A minibinder for a putative N-acetyltransferase from Rubrivivax

The starting design is a helical minibinder of 67 residues, set against a putative N-acetyltransferase from Rubrivivax. Every structure and binding outcome described here comes from computational prediction, not from measurement.

Target sequence: MTQHTPPALEVRPARPEDRALVEAMMVPYLRGFGAEAPYPGLERYGSDARCTALLLWLDGAAGGFALLEQVDAGTTELVEFYVAAQHRHQGCGRRAAEAVFALRPGRWRVGVRQDNGPALVFWRAVLAGKPGLTVREHARPPAWIYEFDASF

Starting binder: MKIKVSDLSKEEKRKLLELQRELIRRAKEAGFSEDEAHQIAYKIFKKKFPNLDIAKLWWVLDRMDRE

Co-folded model of the target and the binder:
């Protein structure tokens, strides 16, 4: 833990040897939704070129993950996004989300359950905090869908 | 009494996914937009399965459908 600086953040593709880390973090992530391991189709995030698993490395340790899917030629969906509870202060989640979007400039899609107040607050703050970003919000119950063209 | 989505068997989830797909397909064939078709299917599920958390089910089925 740094005294006066935010934790060092590295976002990189998960390697084959990182799969166990992603699987371990998936457990608390899924529990938050009342779902259970294994995550459906996780193997695609090592074998399908349209599917990418990212590790969020915080102060030299695995602190979260993201699952990305290319849904068409220019649009990336952020399918799953997790930051471990011990890192959910000091703006680590916002920094991580911005770093993920910066890896793929272009169009993005993020779905957030309508009954998930904390996630809605988080994503609205992340997206509102980027100057010049136009965000389209539309309903697809039980989710809100946020679409935007990121130049982070 | 609510039934937890986590208590559903793999086969039960597969049957629910098939129903979801069929409802969306029929709504789109009837001329509804993609978003409208999903809303129609969601409302039908809420009525048909009042003992399930349909919002959680929808998340699970969506991830299964990506395979």
């Amino acid at each position: 833990m740094t005294q006066h600086t935010p934790p060092a953040l590295e976002v990189r593709p998960a390697r084959p040897e990182d799969r166990a880390l992603v699987e371990a973090m998936m457990v608390p992530y899924l529990r938050g939704f009342g779902a259970e391991a294994p995550y459906p189709g996780l193997e695609r995030y090592g074998s399908d070129a349209r599917c990418t698993a990212l590790l969020l490395w915080l102060d030299g340790a695995a602190g979260g993950f993201a699952l990305l899917e290319q849904v068409d030629a220019g649009t990336t969906e952020l399918v799953e996004f997790y930051v471990a509870a011990q890192h959910r202060h000091q703006g680590c989640g916002r920094r991580a989300a911005e770093a993920v979007f910066a890896l793929r400039p272009g169009r993005w899609r993020v779905g957030v359950r309508q009954d998930n107040g904390p996630a809605l607050v988080f994503w609205r703050a992340v997206l509102a905090g980027k100057p010049g970003l136009t965000v389209r919000e539309h309903a697809r119950p039980p989710a809100w869908i946020y679409e935007f063209d990121a130049s982070f | 009494m609510k039934i937890k989505v986590s208590d559903l068997s793999k086969e039960e989830k597969r049957k629910l996914l098939e129903l979801q797909r069929e409802l969306i397909r029929r709504a789109k064939e009837a001329g509804f937009s993609e978003d409208e078709a999903h809303q129609i299917a969601y409302k039908i599920f809420k009525k048909k399965f009042p003992n399930l958390d349909i919002a959680k089910l929808w998340w699970v089925l969506d991830r299964m459908d990506r395979e």

The binder meets the target mainly through its second and third helices. Helix 2 lies along the target stretch from His138 to Pro142. On helix 3, Trp59 sits among the target's Leu30, Phe33 and Tyr39, and Arg63 reaches the target's Glu80. Just past that helix, Arg66 meets the target's Glu69 and Glu77. Each round makes changes to the baseline, the best binder so far.

Round 1 changes histidine 38 to tyrosine on helix 2, where the histidine rests against the target's Arg140. The predicted binding outlook is positive, and Tyr38 enters the baseline. The tyrosine keeps that contact, and the binder's Trp59 now also touches the target's Arg113. The larger ring may offer a broader face to the arginine beside it.

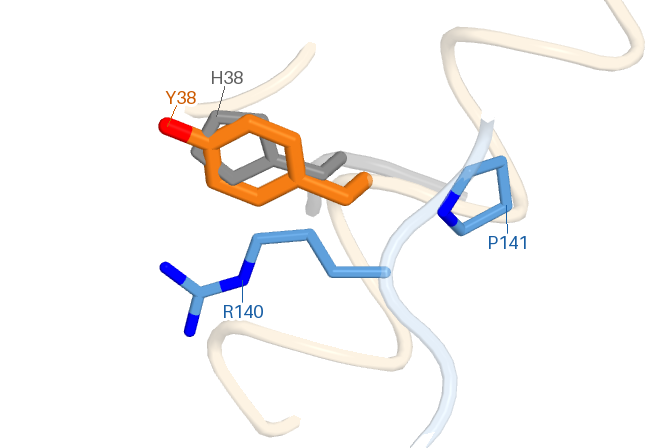
Histidine 38 to tyrosine beside the target's Arg140 and Pro141, with the old side chain gray, the new one orange and target residues blue. Dashes in these pictures mark polar contacts in a single prediction; the text counts only contacts that most of the models share.

Round 2 changes alanine 55 to arginine on helix 3, where the alanine's methyl group touches the target's Pro142. For this binder, the change is predicted to hinder binding, so Ala55 stays. The variant cannot be placed reliably on the target. A long, charged side chain may be a poor match for this small nonpolar contact.

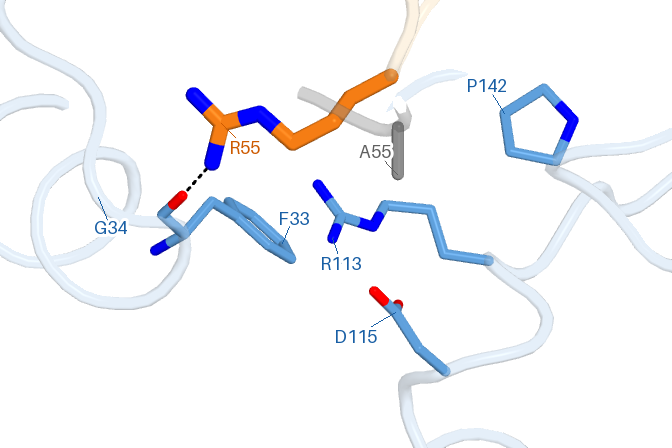
Alanine 55 to arginine, with the target's Arg113, Asp115 and Pro142.

Round 3 makes two changes on helix 3, arginine 63 to tyrosine and methionine 64 to histidine. Arg63 lies against the target's Tyr39 and Pro40, hydrogen bonds to its Val79 backbone and forms a salt bridge with its Glu80, while Met64 only grazes that proline. Together the changes are expected to reduce binding sharply, and neither is kept. The modelled arrangement is uncertain. Losing the arginine's polar bonds is a plausible cause, but this round cannot separate the two changes.

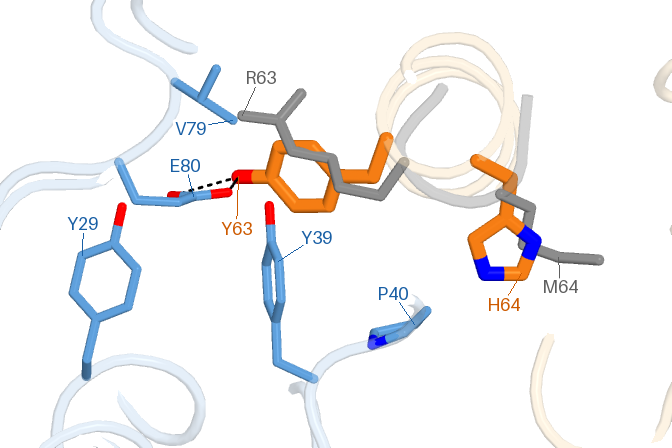
Arginine 63 to tyrosine and methionine 64 to histidine, near the target's Tyr39, Pro40, Val79 and Glu80.

Round 4 changes arginine 66 to glutamate in the binder's tail. The arginine forms salt bridges with the target's Glu69 and Glu77 and touches its Val79, while the backbone hydrogen bonds to the target's Arg44. The sequence containing glutamate is predicted to bind far more loosely and is set aside. No dependable placement emerges, probably because a negative charge would now face acidic partners.

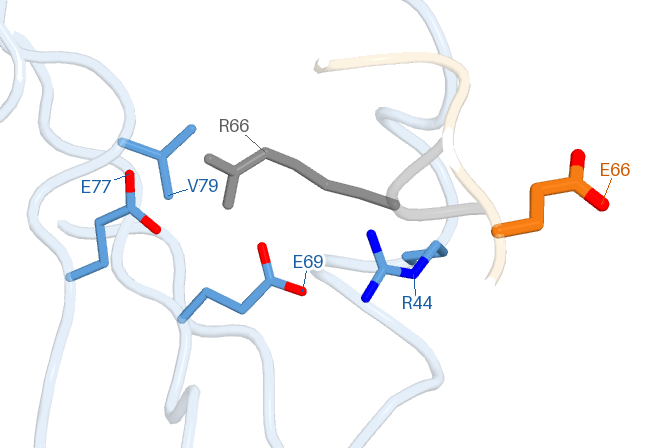
Arginine 66 to glutamate, overlaid on the baseline pose, with the target's Arg44, Glu69, Glu77 and Val79.

Round 5 changes alanine 55 to glutamate, again at the contact with the target's Pro142. Predicted binding by this variant trails the baseline by a wide margin, and the alanine remains. Its contacts are too uncertain to read. With both charges faring poorly here, the site may prefer a nonpolar group, and the target's nearby Asp115 could also repel a glutamate.

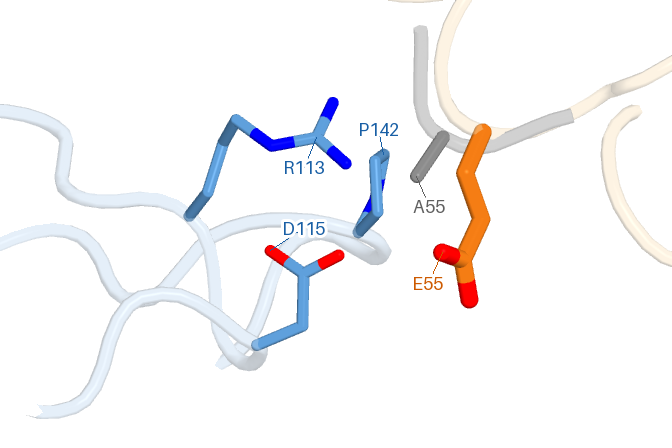
Alanine 55 to glutamate, with the target's Arg113, Asp115 and Pro142.

Round 6 changes lysine 56 to glutamate on helix 3, where the lysine lies against the target's Phe33 and Gly34. The computed outlook for binding is positive, and Glu56 joins Tyr38 in the baseline. The glutamate touches the target's Ala35 and forms a salt bridge with its Arg113, while the binder's Asp35 settles against the target's His138. Putting an opposite charge near that arginine is the likely benefit.

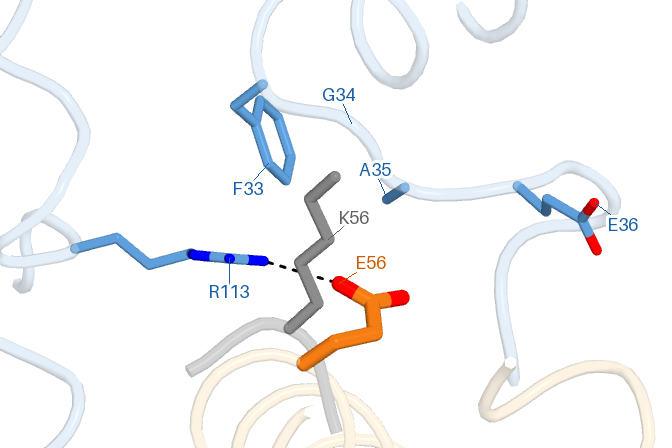
Lysine 56 to glutamate, among the target's Phe33, Gly34, Ala35, Glu36 and Arg113.

Round 7 changes glutamate 34 to isoleucine and tyrosine 42 to valine, both on helix 2. The glutamate leans on the target's Arg140 in a salt bridge, and the tyrosine covers the target's Pro141 and Pro142. The pair is predicted to hinder binding severely and is dropped. The complex cannot be modelled with confidence. The lost charge pair, the lost ring against the prolines, or both could be responsible.

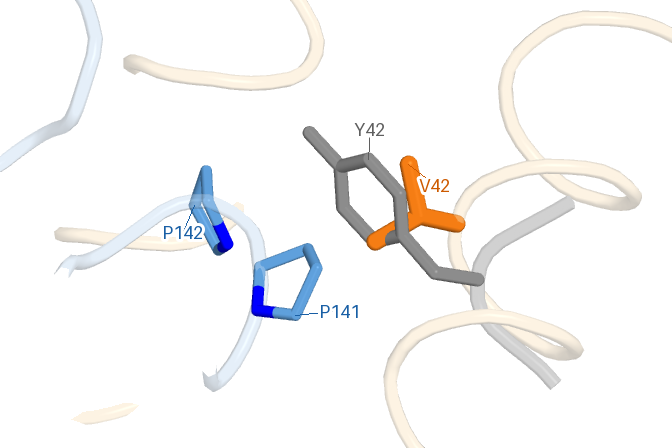
Tyrosine 42 to valine, beside the target's Pro141 and Pro142.

Round 8 changes tryptophan 58 to phenylalanine on helix 3, where the tryptophan contacts the target's Pro142. In this binder, the change does not appreciably alter predicted binding, so the baseline keeps Trp58. Phenylalanine reaches the same proline, and the binder's Gln39 gains a hydrogen bond to the backbone of the target's Ala139. The smaller ring seems sufficient for this contact.

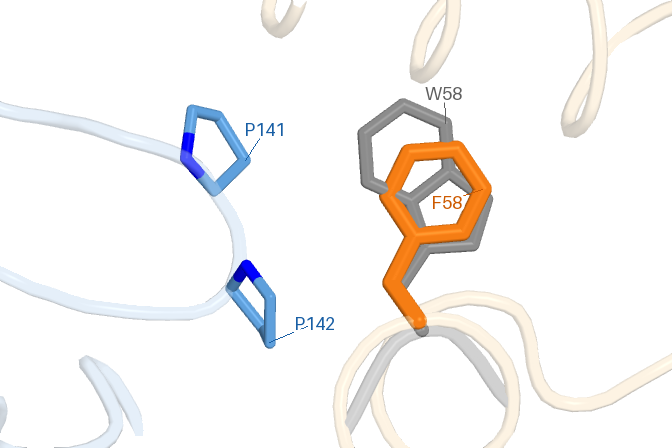
Tryptophan 58 to phenylalanine, beside the target's Pro141 and Pro142.

Round 9 changes glutamate 34 to aspartate, shortening a side chain that both lies along the target's Arg140 and pairs with its charge. The sequence containing aspartate is expected to bind more loosely, and Glu34 stays. The salt bridge survives, but the close packing goes. The binder's Asp35 and Trp58 also lose their packing against the target's His138 and Pro142, respectively. Reach appears to matter here even when charge is preserved.

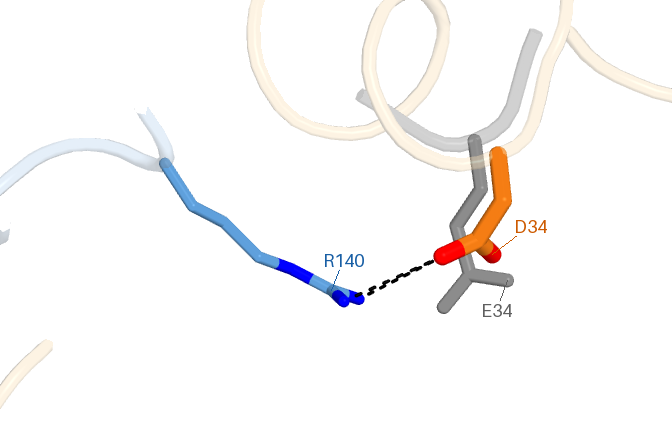
Glutamate 34 to aspartate, with the target's Arg140.

Round 10 changes arginine 63 to tyrosine alone, at its contacts with the target's Tyr39, Pro40, Val79 and Glu80. Modelled binding falls far behind that of the baseline, which keeps the arginine. No trustworthy pose is found. This change is therefore damaging even without the histidine of round 3, probably because a neutral ring cannot replace the salt bridge and is poorly shaped to make the same backbone hydrogen bond.

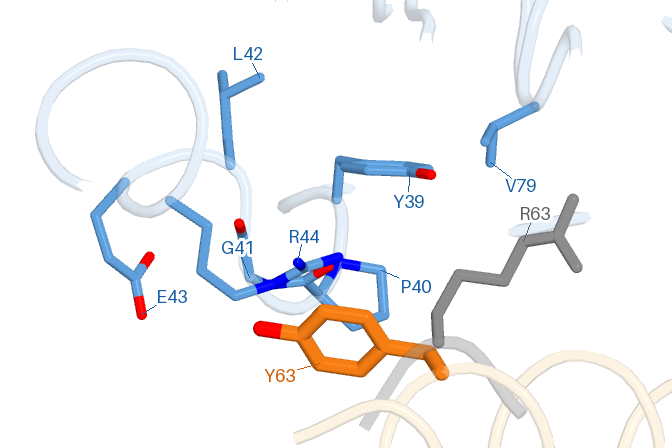
Arginine 63 to tyrosine, overlaid on the baseline pose, with the target's Tyr39, Pro40, Arg44 and Val79.

Round 11 changes glutamate 56 to proline, replacing the residue that touches the target's Ala35 and pairs with its Arg113. The predicted binding outlook is strongly negative, and Glu56 is retained. Proline touches that arginine without a salt bridge. The binder's Ala55 and Met64 gain contacts, but its Glu34 loses hold of the target's Arg140. Beyond removing the charge, proline restricts the backbone and may alter how helix 3 sits.

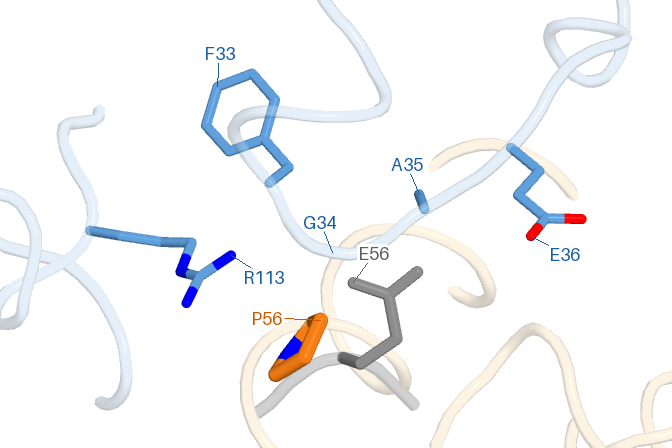
Glutamate 56 to proline, with the target's Ala35, Glu36 and Arg113.

Round 12 changes arginine 66 to valine. The arginine pairs with the target's Glu69 and Glu77, though it also lies near the like charge of the target's Arg44. For this binder, valine is predicted to hinder binding greatly and is not adopted. The variant's position on the target is unclear. Any relief from repulsion seems to be outweighed by the missing salt bridges.

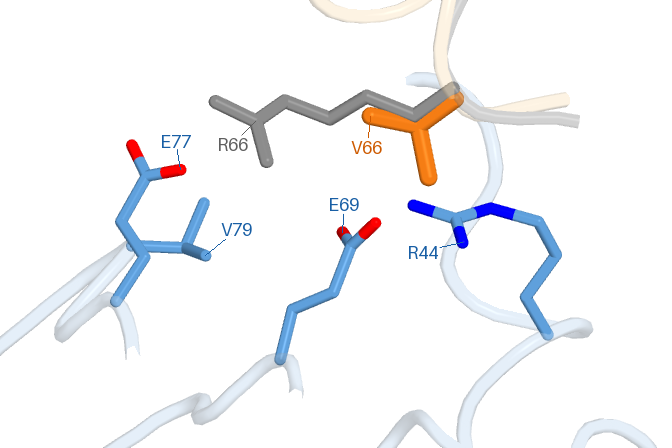
Arginine 66 to valine, overlaid on the baseline pose, with the target's Arg44, Glu69, Glu77 and Val79.

Round 13 changes tryptophan 59 to leucine on helix 3, where the indole ring nestles among the target's Leu30, Phe33, Ala35, Tyr39 and Arg113. The change greatly reduces predicted binding, so Trp59 stays. There is no reliable arrangement to inspect. Leucine is also hydrophobic, but it is probably too small to span this pocket as the broad, flat ring does.

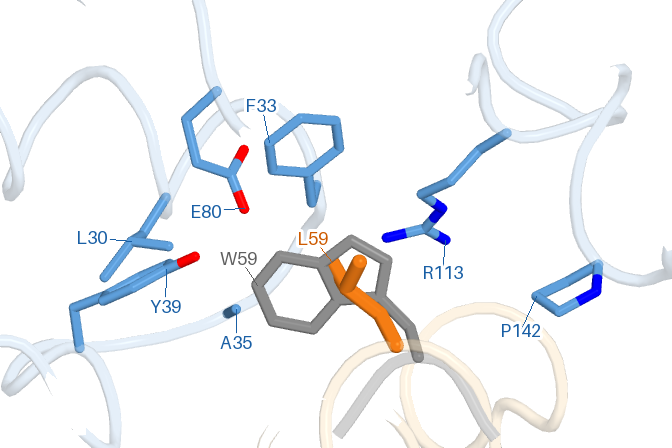
Tryptophan 59 to leucine, among the target's Leu30, Phe33, Ala35, Tyr39 and Arg113.

Round 14 changes glutamate 56 to aspartate, keeping the charge at the contact with the target's Ala35 and Arg113. This sequence is predicted to bind much more loosely, and the baseline stands. Asp56 makes no lasting contact and the binder shifts, with its Asp35 leaving the target's His138 and its Trp58 meeting the target's Arg109 and Arg140. Aspartate is probably too short to hold the salt bridge.

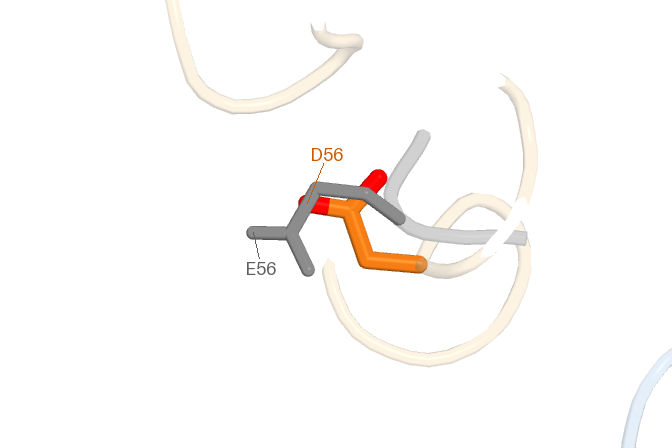
Glutamate 56 to aspartate, with the baseline binder overlaid on the variant's pose and no target residue near enough to draw.

Round 15 changes arginine 66 to methionine, offering a long, neutral side chain where arginine meets the target's Glu69, Glu77 and Val79. Computed binding by the variant lags far behind the baseline, so Arg66 remains. The placement is again doubtful. Taken with glutamate and valine, this suggests that the site needs positive charge and that length is no substitute.

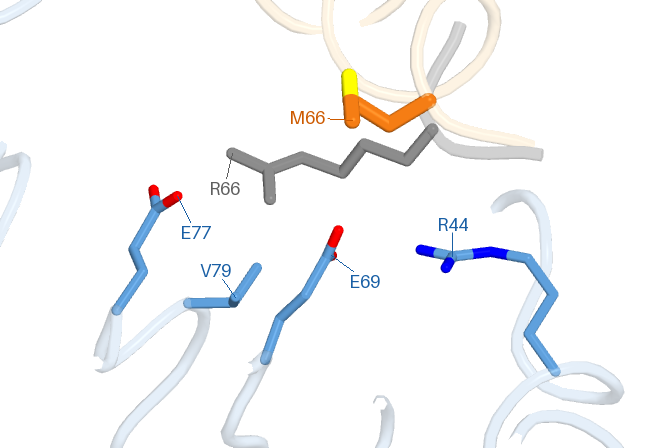
Arginine 66 to methionine, overlaid on the baseline pose, with the target's Arg44, Glu69, Glu77 and Val79.

Round 16 changes alanine 55 to isoleucine and tryptophan 58 to phenylalanine. In the current baseline, the alanine only brushes the target's Arg113, Asp115 and Pro142, while the tryptophan rests on that proline. The predicted binding outlook is strongly positive, and both changes enter the baseline. Ile55 presses against the target's Pro142, and Phe58 covers both that residue and the neighboring Pro141. The binder's Tyr38 and Trp59 also gain contact with this proline pair. Since phenylalanine alone is about neutral in round 8, the gain likely comes from the isoleucine's nonpolar bulk, either by itself or in combination with the smaller ring.

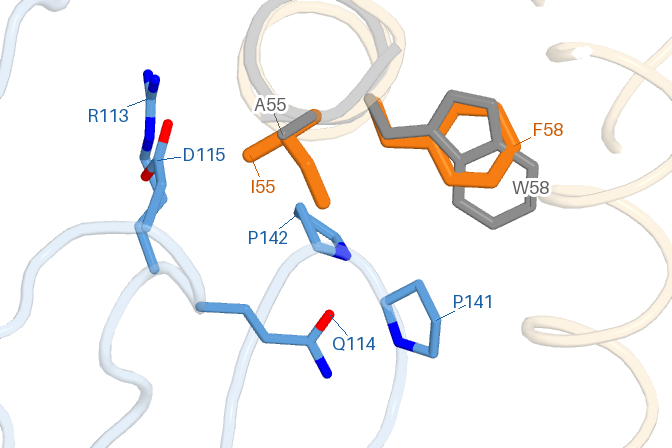
Alanine 55 to isoleucine and tryptophan 58 to phenylalanine, with the target's Arg113, Asp115, Pro141 and Pro142.

Round 17 changes lysine 43 to glutamate at a helix 2 position with no persistent target contact. The change is predicted to be roughly neutral for binding, and Lys43 stays. The glutamate likewise finds no partner, although the binder's Glu56 loses touch with the target's Ala35. The charge reversal probably matters little because it lies outside the interface.

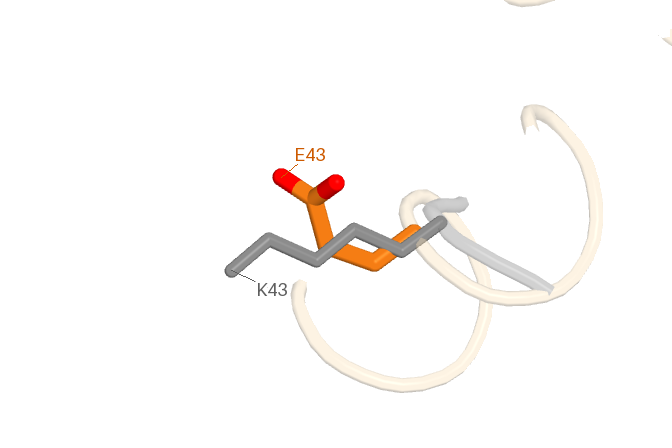
Lysine 43 to glutamate, with no target residue near enough to draw.

Round 18 changes methionine 64 to isoleucine on helix 3, where the methionine now makes no consistent contact with the target. The change leaves expected binding essentially unaltered and is not carried forward. Isoleucine just skims the target's Pro40, and the binder's Trp59 loses contact with the target's Leu30. The position seems too peripheral for this nonpolar swap to count.

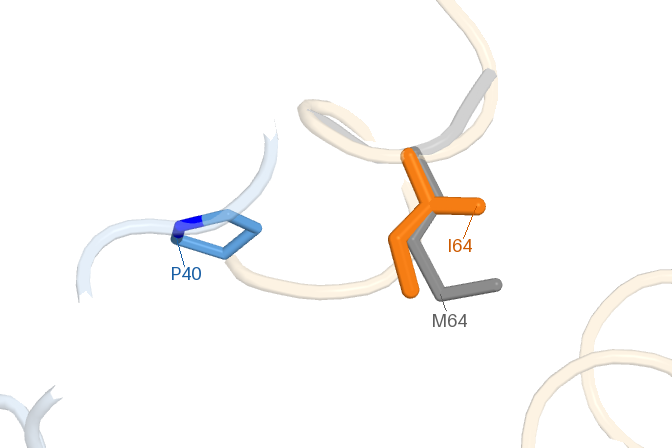
Methionine 64 to isoleucine, beside the target's Pro40.

Round 19 changes isoleucine 55 to asparagine and phenylalanine 58 to methionine, replacing residues that together cover the target's Pro141 and Pro142. The sequence containing both is predicted to bind far more loosely, and neither is kept. Both new residues touch the target's Pro142, and the asparagine hydrogen bonds to the target's Asp115, but the binder's Val5 and Ser6 lose their backbone hydrogen bonds to the target's Glu36. The new polar bond may not repay the loss of nonpolar and aromatic surface, though neither change can be singled out.

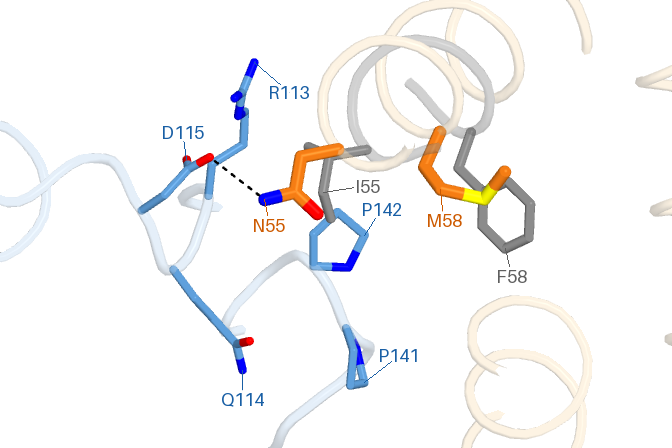
Isoleucine 55 to asparagine and phenylalanine 58 to methionine, with the target's Asp115, Pro141 and Pro142.

The best design overall is the one from round 16, which is predicted to bind far better than the start. It carries histidine 38 to tyrosine, alanine 55 to isoleucine, lysine 56 to glutamate and tryptophan 58 to phenylalanine, and its interface is modelled with confidence.

Final binder: MKIKVSDLSKEEKRKLLELQRELIRRAKEAGFSEDEAYQIAYKIFKKKFPNLDIIELFWVLDRMDRE

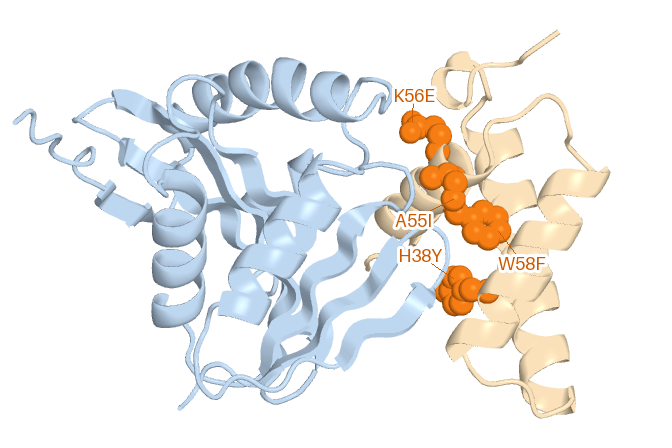
The whole final complex, with the target pale blue, the binder pale orange and side chains that differ from the start as orange spheres.

Against this target, the predictions favor a nonpolar center flanked by well-matched charges. At the center, they favor tryptophan at binder position 59 for the pocket formed by the target's Leu30, Phe33 and Tyr39. The target's Pro141 and Pro142 are best covered by the binder's Ile55 and Phe58 together, with Tyr38 and Tyr42 alongside, although the contribution of Tyr42 is not isolated.

Around that center, they favor arginine at binder position 63 for the target's Glu80, and at binder position 66 for the target's Glu69 and Glu77. Glutamate suits binder positions 56 and 34, facing the target's Arg113 and Arg140, respectively. The predictions argue against replacing either of those binder arginines, shrinking Trp59 to leucine, shortening either of those binder glutamates to aspartate, or giving the binder a charge at position 55 or a proline at 56. Binder positions 43 and 64 tolerate the changes tried there alone, with no predicted gain in binding.